The starting design is a 123-residue nanobody modelled against the small ribosomal subunit protein uS17 of Leptonema illini. Every structure here is computed, and every verdict on binding comes from a prediction, with nothing measured.

Target sequence: MKERNKNLRIVQGRVVSDAMDKTRVILLETFYTHPKFRKIVKVSRRLKIHDERNESKKDDIVQAVETRPLSRQKRHRLFKIIQRGQI

Starting nanobody: QVQLVESGGGLVQAGGSLRLSCAASGFTFSINQMGWYRQAPGKEREFVAAIIWSNGNTYYADSVKGRFTISRDNAKNTVYLQMNSLKPEDTAVYYCAVLVPDPRDPPYSYLYWGQGTQVTVSS

Residues are numbered sequentially along each chain, not by an antibody scheme. The nanobody sits against a surface made mostly of strands. In its CDR3 loop, Ser109 and Leu111 pair backbone to backbone with the target's Ile10 and Leu8, while Asp102 and Asp105 form salt bridges with the target's Arg9. Leu99, Tyr108, Tyr110 and Tyr112 add side-chain packing.

From CDR1, Gln33 hydrogen-bonds to the target's Gln12. Tyr59 of CDR2 and Phe47 of the framework meet the target's Ile82, and the framework's Tyr37 and Arg45 make hydrogen bonds with the target's Gln63 and Lys80. Each round makes one substitution in the parent sequence, the best design up to that point, and is judged against it.

## Round 1: Gln33Arg

Per the model, Gln33Arg probably lowers affinity for the target sharply. The binder's Gln33 hydrogen-bonds to the target's Gln12, but with arginine the complex cannot be placed reliably. Arginine also donates hydrogen bonds, yet it is longer and charged, and may not fit where a neutral amide does.

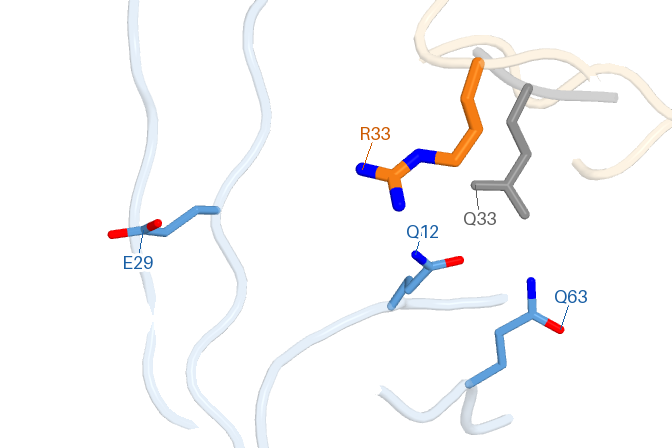
Gln33Arg near the target's Gln12, Glu29 and Gln63, with the old side chain gray, the new one orange and target residues blue. Dashes in these pictures mark polar contacts in a single prediction; the text counts only contacts that most of the models share.

## Round 2: Tyr59Trp

For the Tyr59Trp variant, the interface is predicted to bind worse. Tryptophan keeps the tyrosine's contacts with the target's Ile61, Ile82 and Gln83 and reaches Gln12 too, while the binder's Asn32 gains a hydrogen bond to the target's Thr30. However, the binder's Asp105 loses its salt bridge and Leu111 leaves the target's Phe79. The bigger ring may shift the nanobody, so that a local gain costs contacts elsewhere.

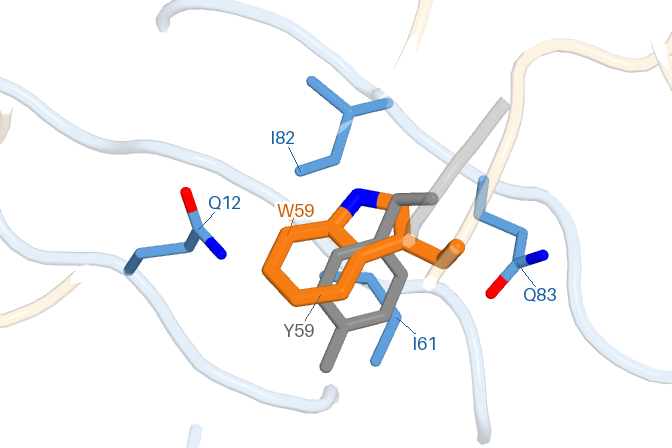
Tyr59Trp with the target's Gln12, Ile61, Ile82 and Gln83.

## Round 3: Gln33Asn

The predicted effect of Gln33Asn on binding is strongly negative. No dependable binding arrangement emerges. Asparagine has the same amide as glutamine on a chain one carbon shorter, which suggests that reaching the target's Gln12 takes the right length as well as the right chemistry.

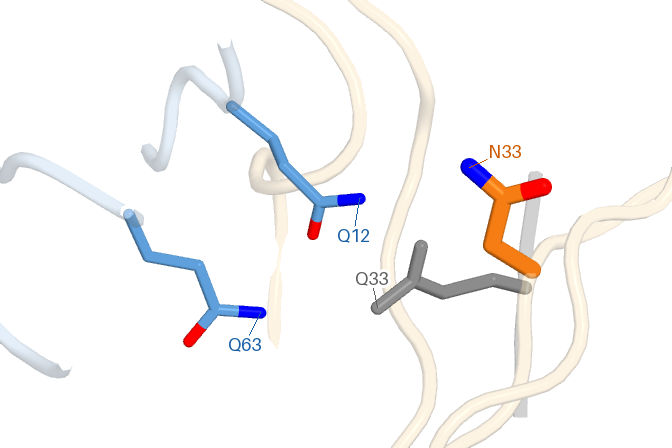
Gln33Asn laid onto the parent's pose, beside the target's Gln12 and Gln63.

## Round 4: Phe29Ser

According to the model, Phe29Ser probably boosts affinity. Neither residue at this CDR1 position makes lasting contact with the target, so the contacts do not explain the gain. An indirect effect on the loop's shape is possible. Ser29 is carried forward in the parent sequence.

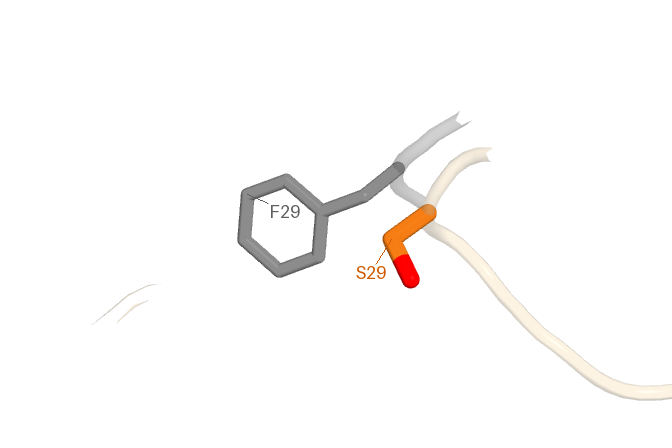
Phe29Ser, with no target residue close enough to be drawn.

## Round 5: Pro107Asp

The Pro107Asp variant is expected to bind about as well as its parent. Proline only grazes the target's Ile10, Val11, Leu28, Thr30 and Arg45. Aspartate rests against Leu28, hydrogen-bonds to Thr30 and forms a salt bridge with that arginine. These look like gains, but the cost of stripping water from a carboxylate may cancel them. The parent keeps Pro107.

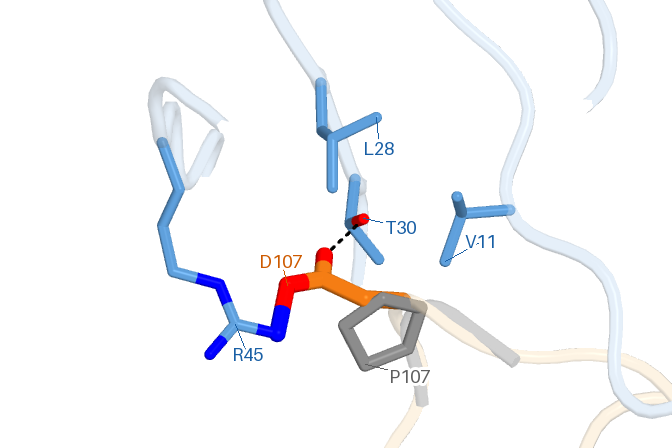
Pro107Asp with the target's Val11, Leu28, Thr30 and Arg45.

## Round 6: Leu99Thr

The computed effect of Leu99Thr on binding is strongly negative. The binder's Leu99 lies against the target's Ile10, and with threonine the model finds no convincing complex. A shorter, partly polar side chain probably covers this hydrophobic spot poorly.

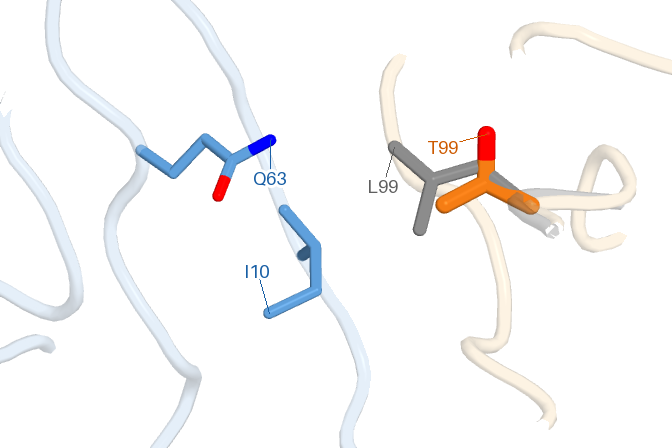
Leu99Thr laid onto the parent's pose, near the target's Ile10 and Gln63.

## Round 7: Leu111Glu

Per the model, Leu111Glu probably causes a large drop in affinity. In the parent, Leu111 pairs its backbone with the target's Leu8 and nestles its side chain among Leu8, Ile10 and Phe79. The variant has no reliable docked position. Glutamate could in principle make the same backbone bond, so the likely trouble is a charge among nonpolar side chains.

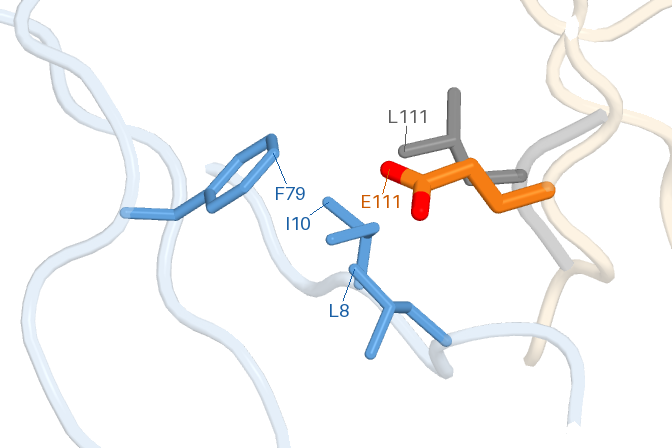
Leu111Glu laid onto the parent's pose, with the target's Leu8, Ile10 and Phe79.

## Round 8: Pro106Lys

For the Pro106Lys variant, the interface is predicted to bind far worse. Proline merely brushes the target's Thr30, yet replacing it leaves the placement of the nanobody uncertain. So slight a contact hardly explains this. Proline's ring may hold CDR3 in shape, or lysine's charge may be unwelcome near the target's arginines.

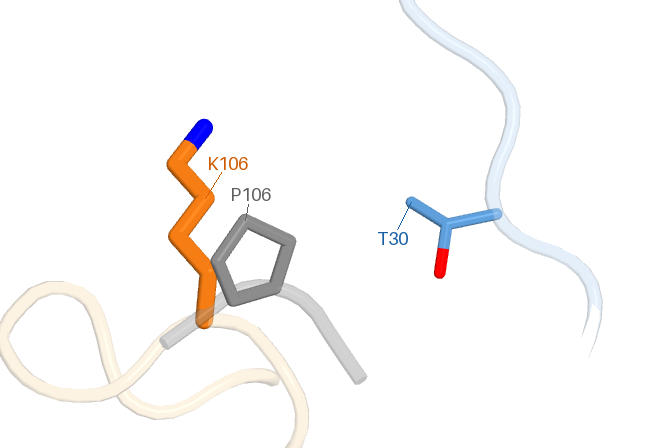
Pro106Lys laid onto the parent's pose, beside the target's Thr30.

## Round 9: Tyr59Arg

The modelled effect of Tyr59Arg on binding is strongly negative. Arginine still touches the target's Ile61 and makes a hydrogen bond to Gln83, but gives up the tyrosine's packing against Ile82 and Gln83. A flexible, charged chain seems a poor replacement for a flat ring on this largely nonpolar patch.

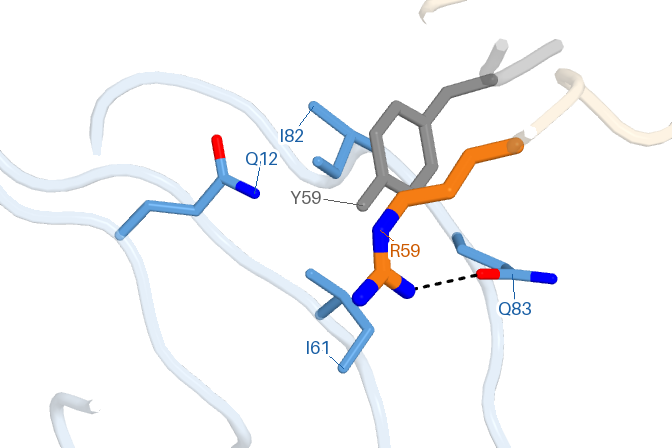
Tyr59Arg with the target's Gln12, Ile61, Ile82 and Gln83.

## Round 10: Asp102Glu

The model indicates that Asp102Glu probably lowers affinity by a wide margin. Aspartate forms a salt bridge with the target's Arg9, whereas glutamate makes only glancing contact. A new backbone hydrogen bond between the binder's Trp113 and the target's Asn5 does not compensate. The charge is unchanged, so the extra carbon probably misplaces the carboxylate.

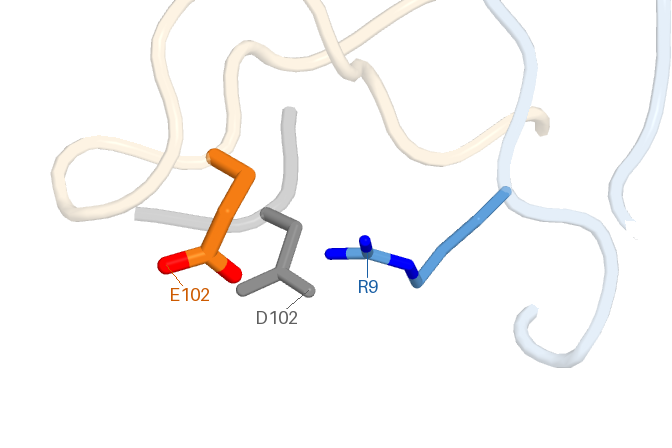
Asp102Glu beside the target's Arg9.

## Round 11: Ile52Ser

The Ile52Ser variant is predicted to bind worse. Isoleucine in CDR2 lightly touches the target's Gln12, and serine has no stable contact. Farther away, the binder's Leu111 and Tyr112 lose their packing with the target's Ile10 and Asn7. The isoleucine's bulk may help seat the nanobody as a whole.

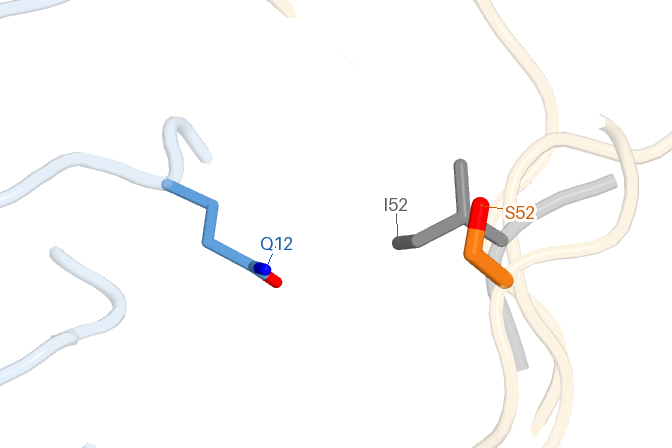
Ile52Ser near the target's Gln12.

## Round 12: Gln33Phe

The predicted effect of Gln33Phe on binding is strongly negative. Phenylalanine cannot make the side-chain hydrogen bond to the target's Gln12, and the model does not settle on a trustworthy complex. Longer, shorter and aromatic replacements all fare badly here, which points to a need for glutamine's particular reach and polarity.

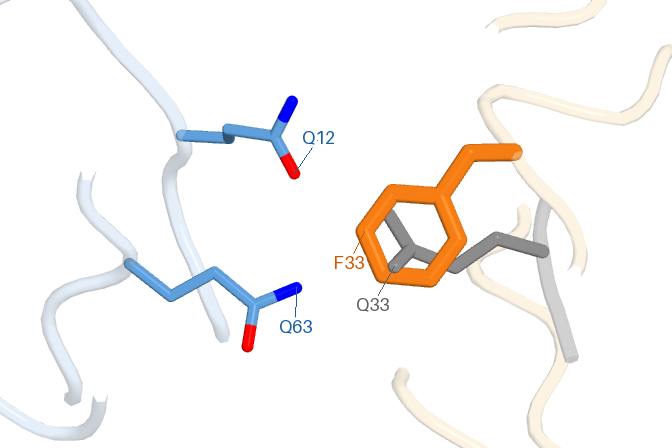
Gln33Phe with the target's Gln12 and Gln63.

## Round 13: Pro107Tyr

Per the model, Pro107Tyr probably raises affinity. Where proline makes only faint contact, tyrosine spreads across the target's Leu28, Glu29, Thr30, Val43, Ser44 and Arg45 and hydrogen-bonds to the backbone of Ser44. The binder's Pro106 now lies against the target's Thr30 and makes a backbone hydrogen bond with it.

In exchange, the binder's Asp105 loses its salt bridge and Leu111 its contact with the target's Ile10. Since aspartate at 107 makes polar contacts without a predicted gain, the benefit plausibly comes from the broad ring covering an underused surface. Tyr107 joins Ser29 in the parent sequence.

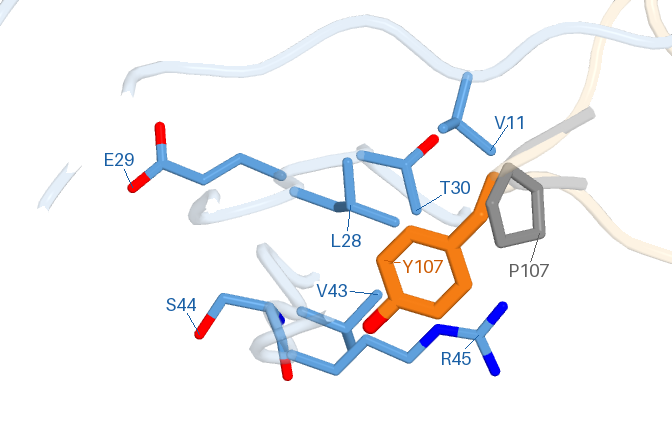
Pro107Tyr with the target's Val11, Leu28, Glu29, Thr30, Val43, Ser44 and Arg45.

## Round 14: Leu99Ile

For the Leu99Ile variant, the interface is predicted to bind much as before. Both isomers rest on the target's Ile10. Elsewhere, the binder's Leu111 trades the target's Leu8 and Phe79 side chains for Ile10, its Tyr107 loses the target's Glu29, and its Trp113 gains packing and backbone pairing with the target's Lys6. Set beside threonine, this suggests that nonpolar bulk matters more than branching. Leu99 stays.

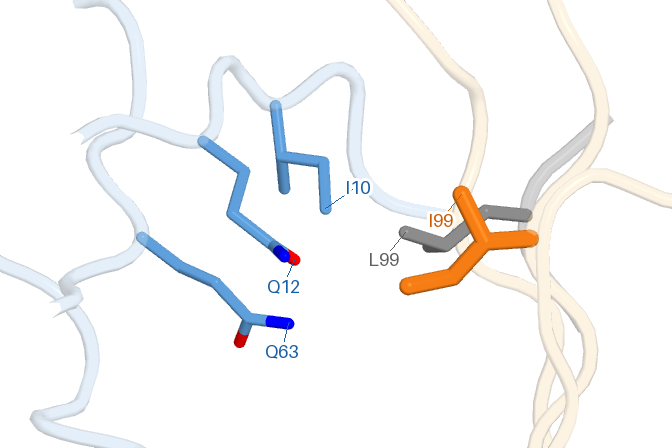
Leu99Ile with the target's Ile10, Gln12 and Gln63.

## Round 15: Tyr108Phe

The computed effect of Tyr108Phe on binding is negative. The ring still meets the target's Arg9, Val11 and His76, but the hydrogen bond to His76 and the contact with Glu66 disappear. The binder's Pro106 also loses its hydrogen bond to the target's Thr30. Only a hydroxyl has been removed, so that group probably helps anchor the loop.

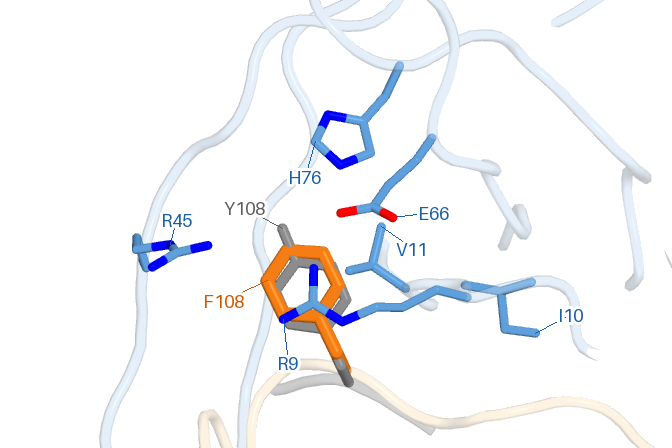
Tyr108Phe with nearby target residues, including Arg9, Val11, Glu66 and His76.

## Round 16: Tyr59Phe

According to the model, Tyr59Phe probably leaves affinity about the same. In the current parent, Tyr59 lies against the target's Ile82 and Gln83, and phenylalanine does likewise. Unlike at binder position 108, the hydroxyl appears dispensable. With the tryptophan and arginine results, this suggests a preference for a single aromatic ring. Tyr59 is kept.

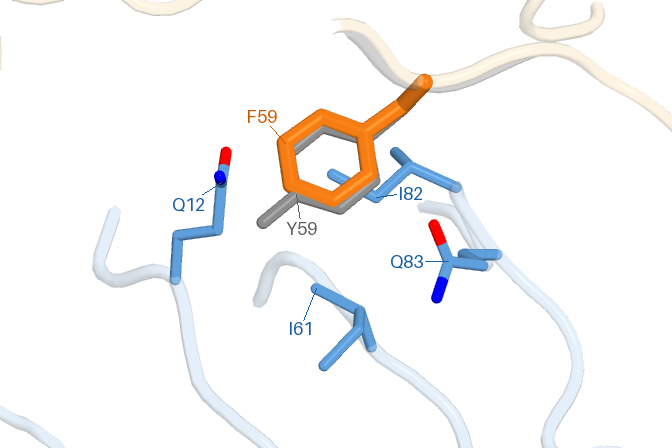
Tyr59Phe with the target's Gln12, Ile61, Ile82 and Gln83.

## Round 17: Tyr112His

The Tyr112His variant is expected to bind about as well as the parent. Tyrosine leans on the target's Asn7, while histidine hydrogen-bonds to it. A polar residue like asparagine can accommodate either interaction, and the exchange seems even. The parent retains Tyr112.

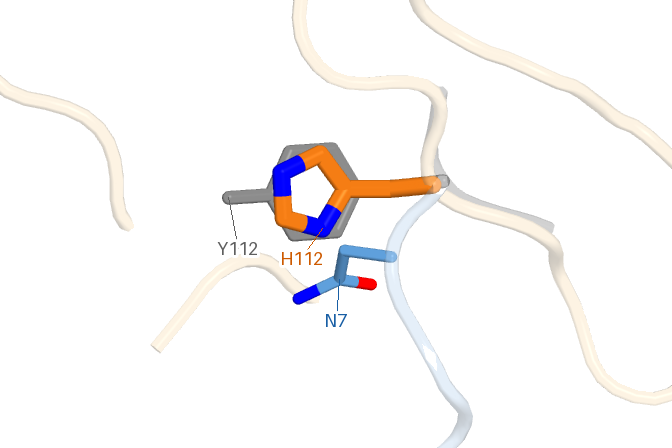
Tyr112His beside the target's Asn7.

## Round 18: Tyr110His

The predicted effect of Tyr110His on binding is roughly neutral. Either ring lies against the target's Arg9, so the smaller one apparently suffices. The binder's Leu111 loses its packing with the target's Leu8 and Phe79, without an evident net cost. Tyr110 remains.

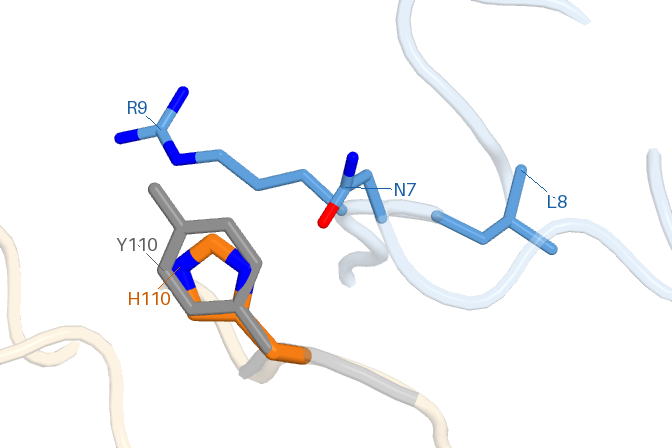
Tyr110His with the target's Asn7, Leu8 and Arg9.

## What this target wants

The best design overall carries Phe29Ser and Pro107Tyr. It is predicted to bind far better than the starting nanobody, though its modelled interface is only moderately certain.

Final sequence: QVQLVESGGGLVQAGGSLRLSCAASGFTSSINQMGWYRQAPGKEREFVAAIIWSNGNTYYADSVKGRFTISRDNAKNTVYLQMNSLKPEDTAVYYCAVLVPDPRDPYYSYLYWGQGTQVTVSS

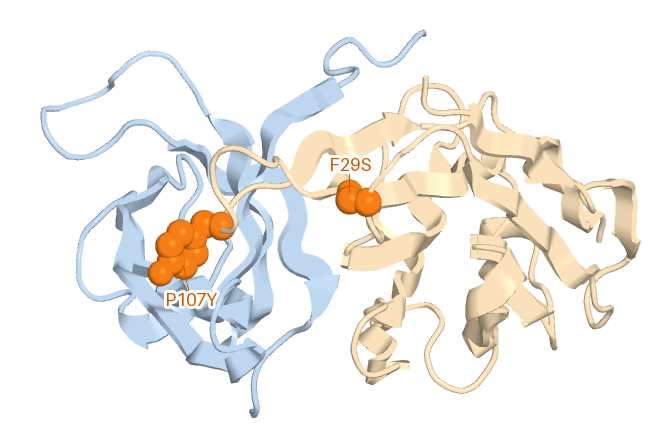
The final complex, with the target pale blue, the binder pale orange and the substituted side chains as orange spheres.

The final model keeps the backbone pairing of the binder's Ser109 and Leu111 with the target's Ile10 and Leu8, along with the framework contacts. It also shows a salt bridge from the binder's Glu44 to the target's Arg53, and the binder's Arg104 near the like-charged Arg9 of the target. No round tests Glu44 or Arg104.

The predictions favor a CDR3 that surrounds this pairing with well-fitted side chains: leucine or isoleucine at 99 against the target's Ile10, leucine at 111 by Leu8 and Phe79, and aspartate at 102 for Arg9. They favor proline at 106, tyrosine at 107 across the target's Leu28 to Thr30 and Val43 to Arg45, and tyrosine at 108 with its hydroxyl available to His76. Binder positions 110 and 112 accept tyrosine or histidine.

Outside CDR3, the predictions favor glutamine at 33 for the target's Gln12, isoleucine over serine at 52, and tyrosine or phenylalanine at 59 against the target's Ile82. Serine is preferred at 29, for reasons the contacts do not reveal. They weigh against charged or small polar side chains at the hydrophobic contacts, lysine at 106, tryptophan at 59, and even a one-carbon change in the length of the binder's Gln33 or Asp102.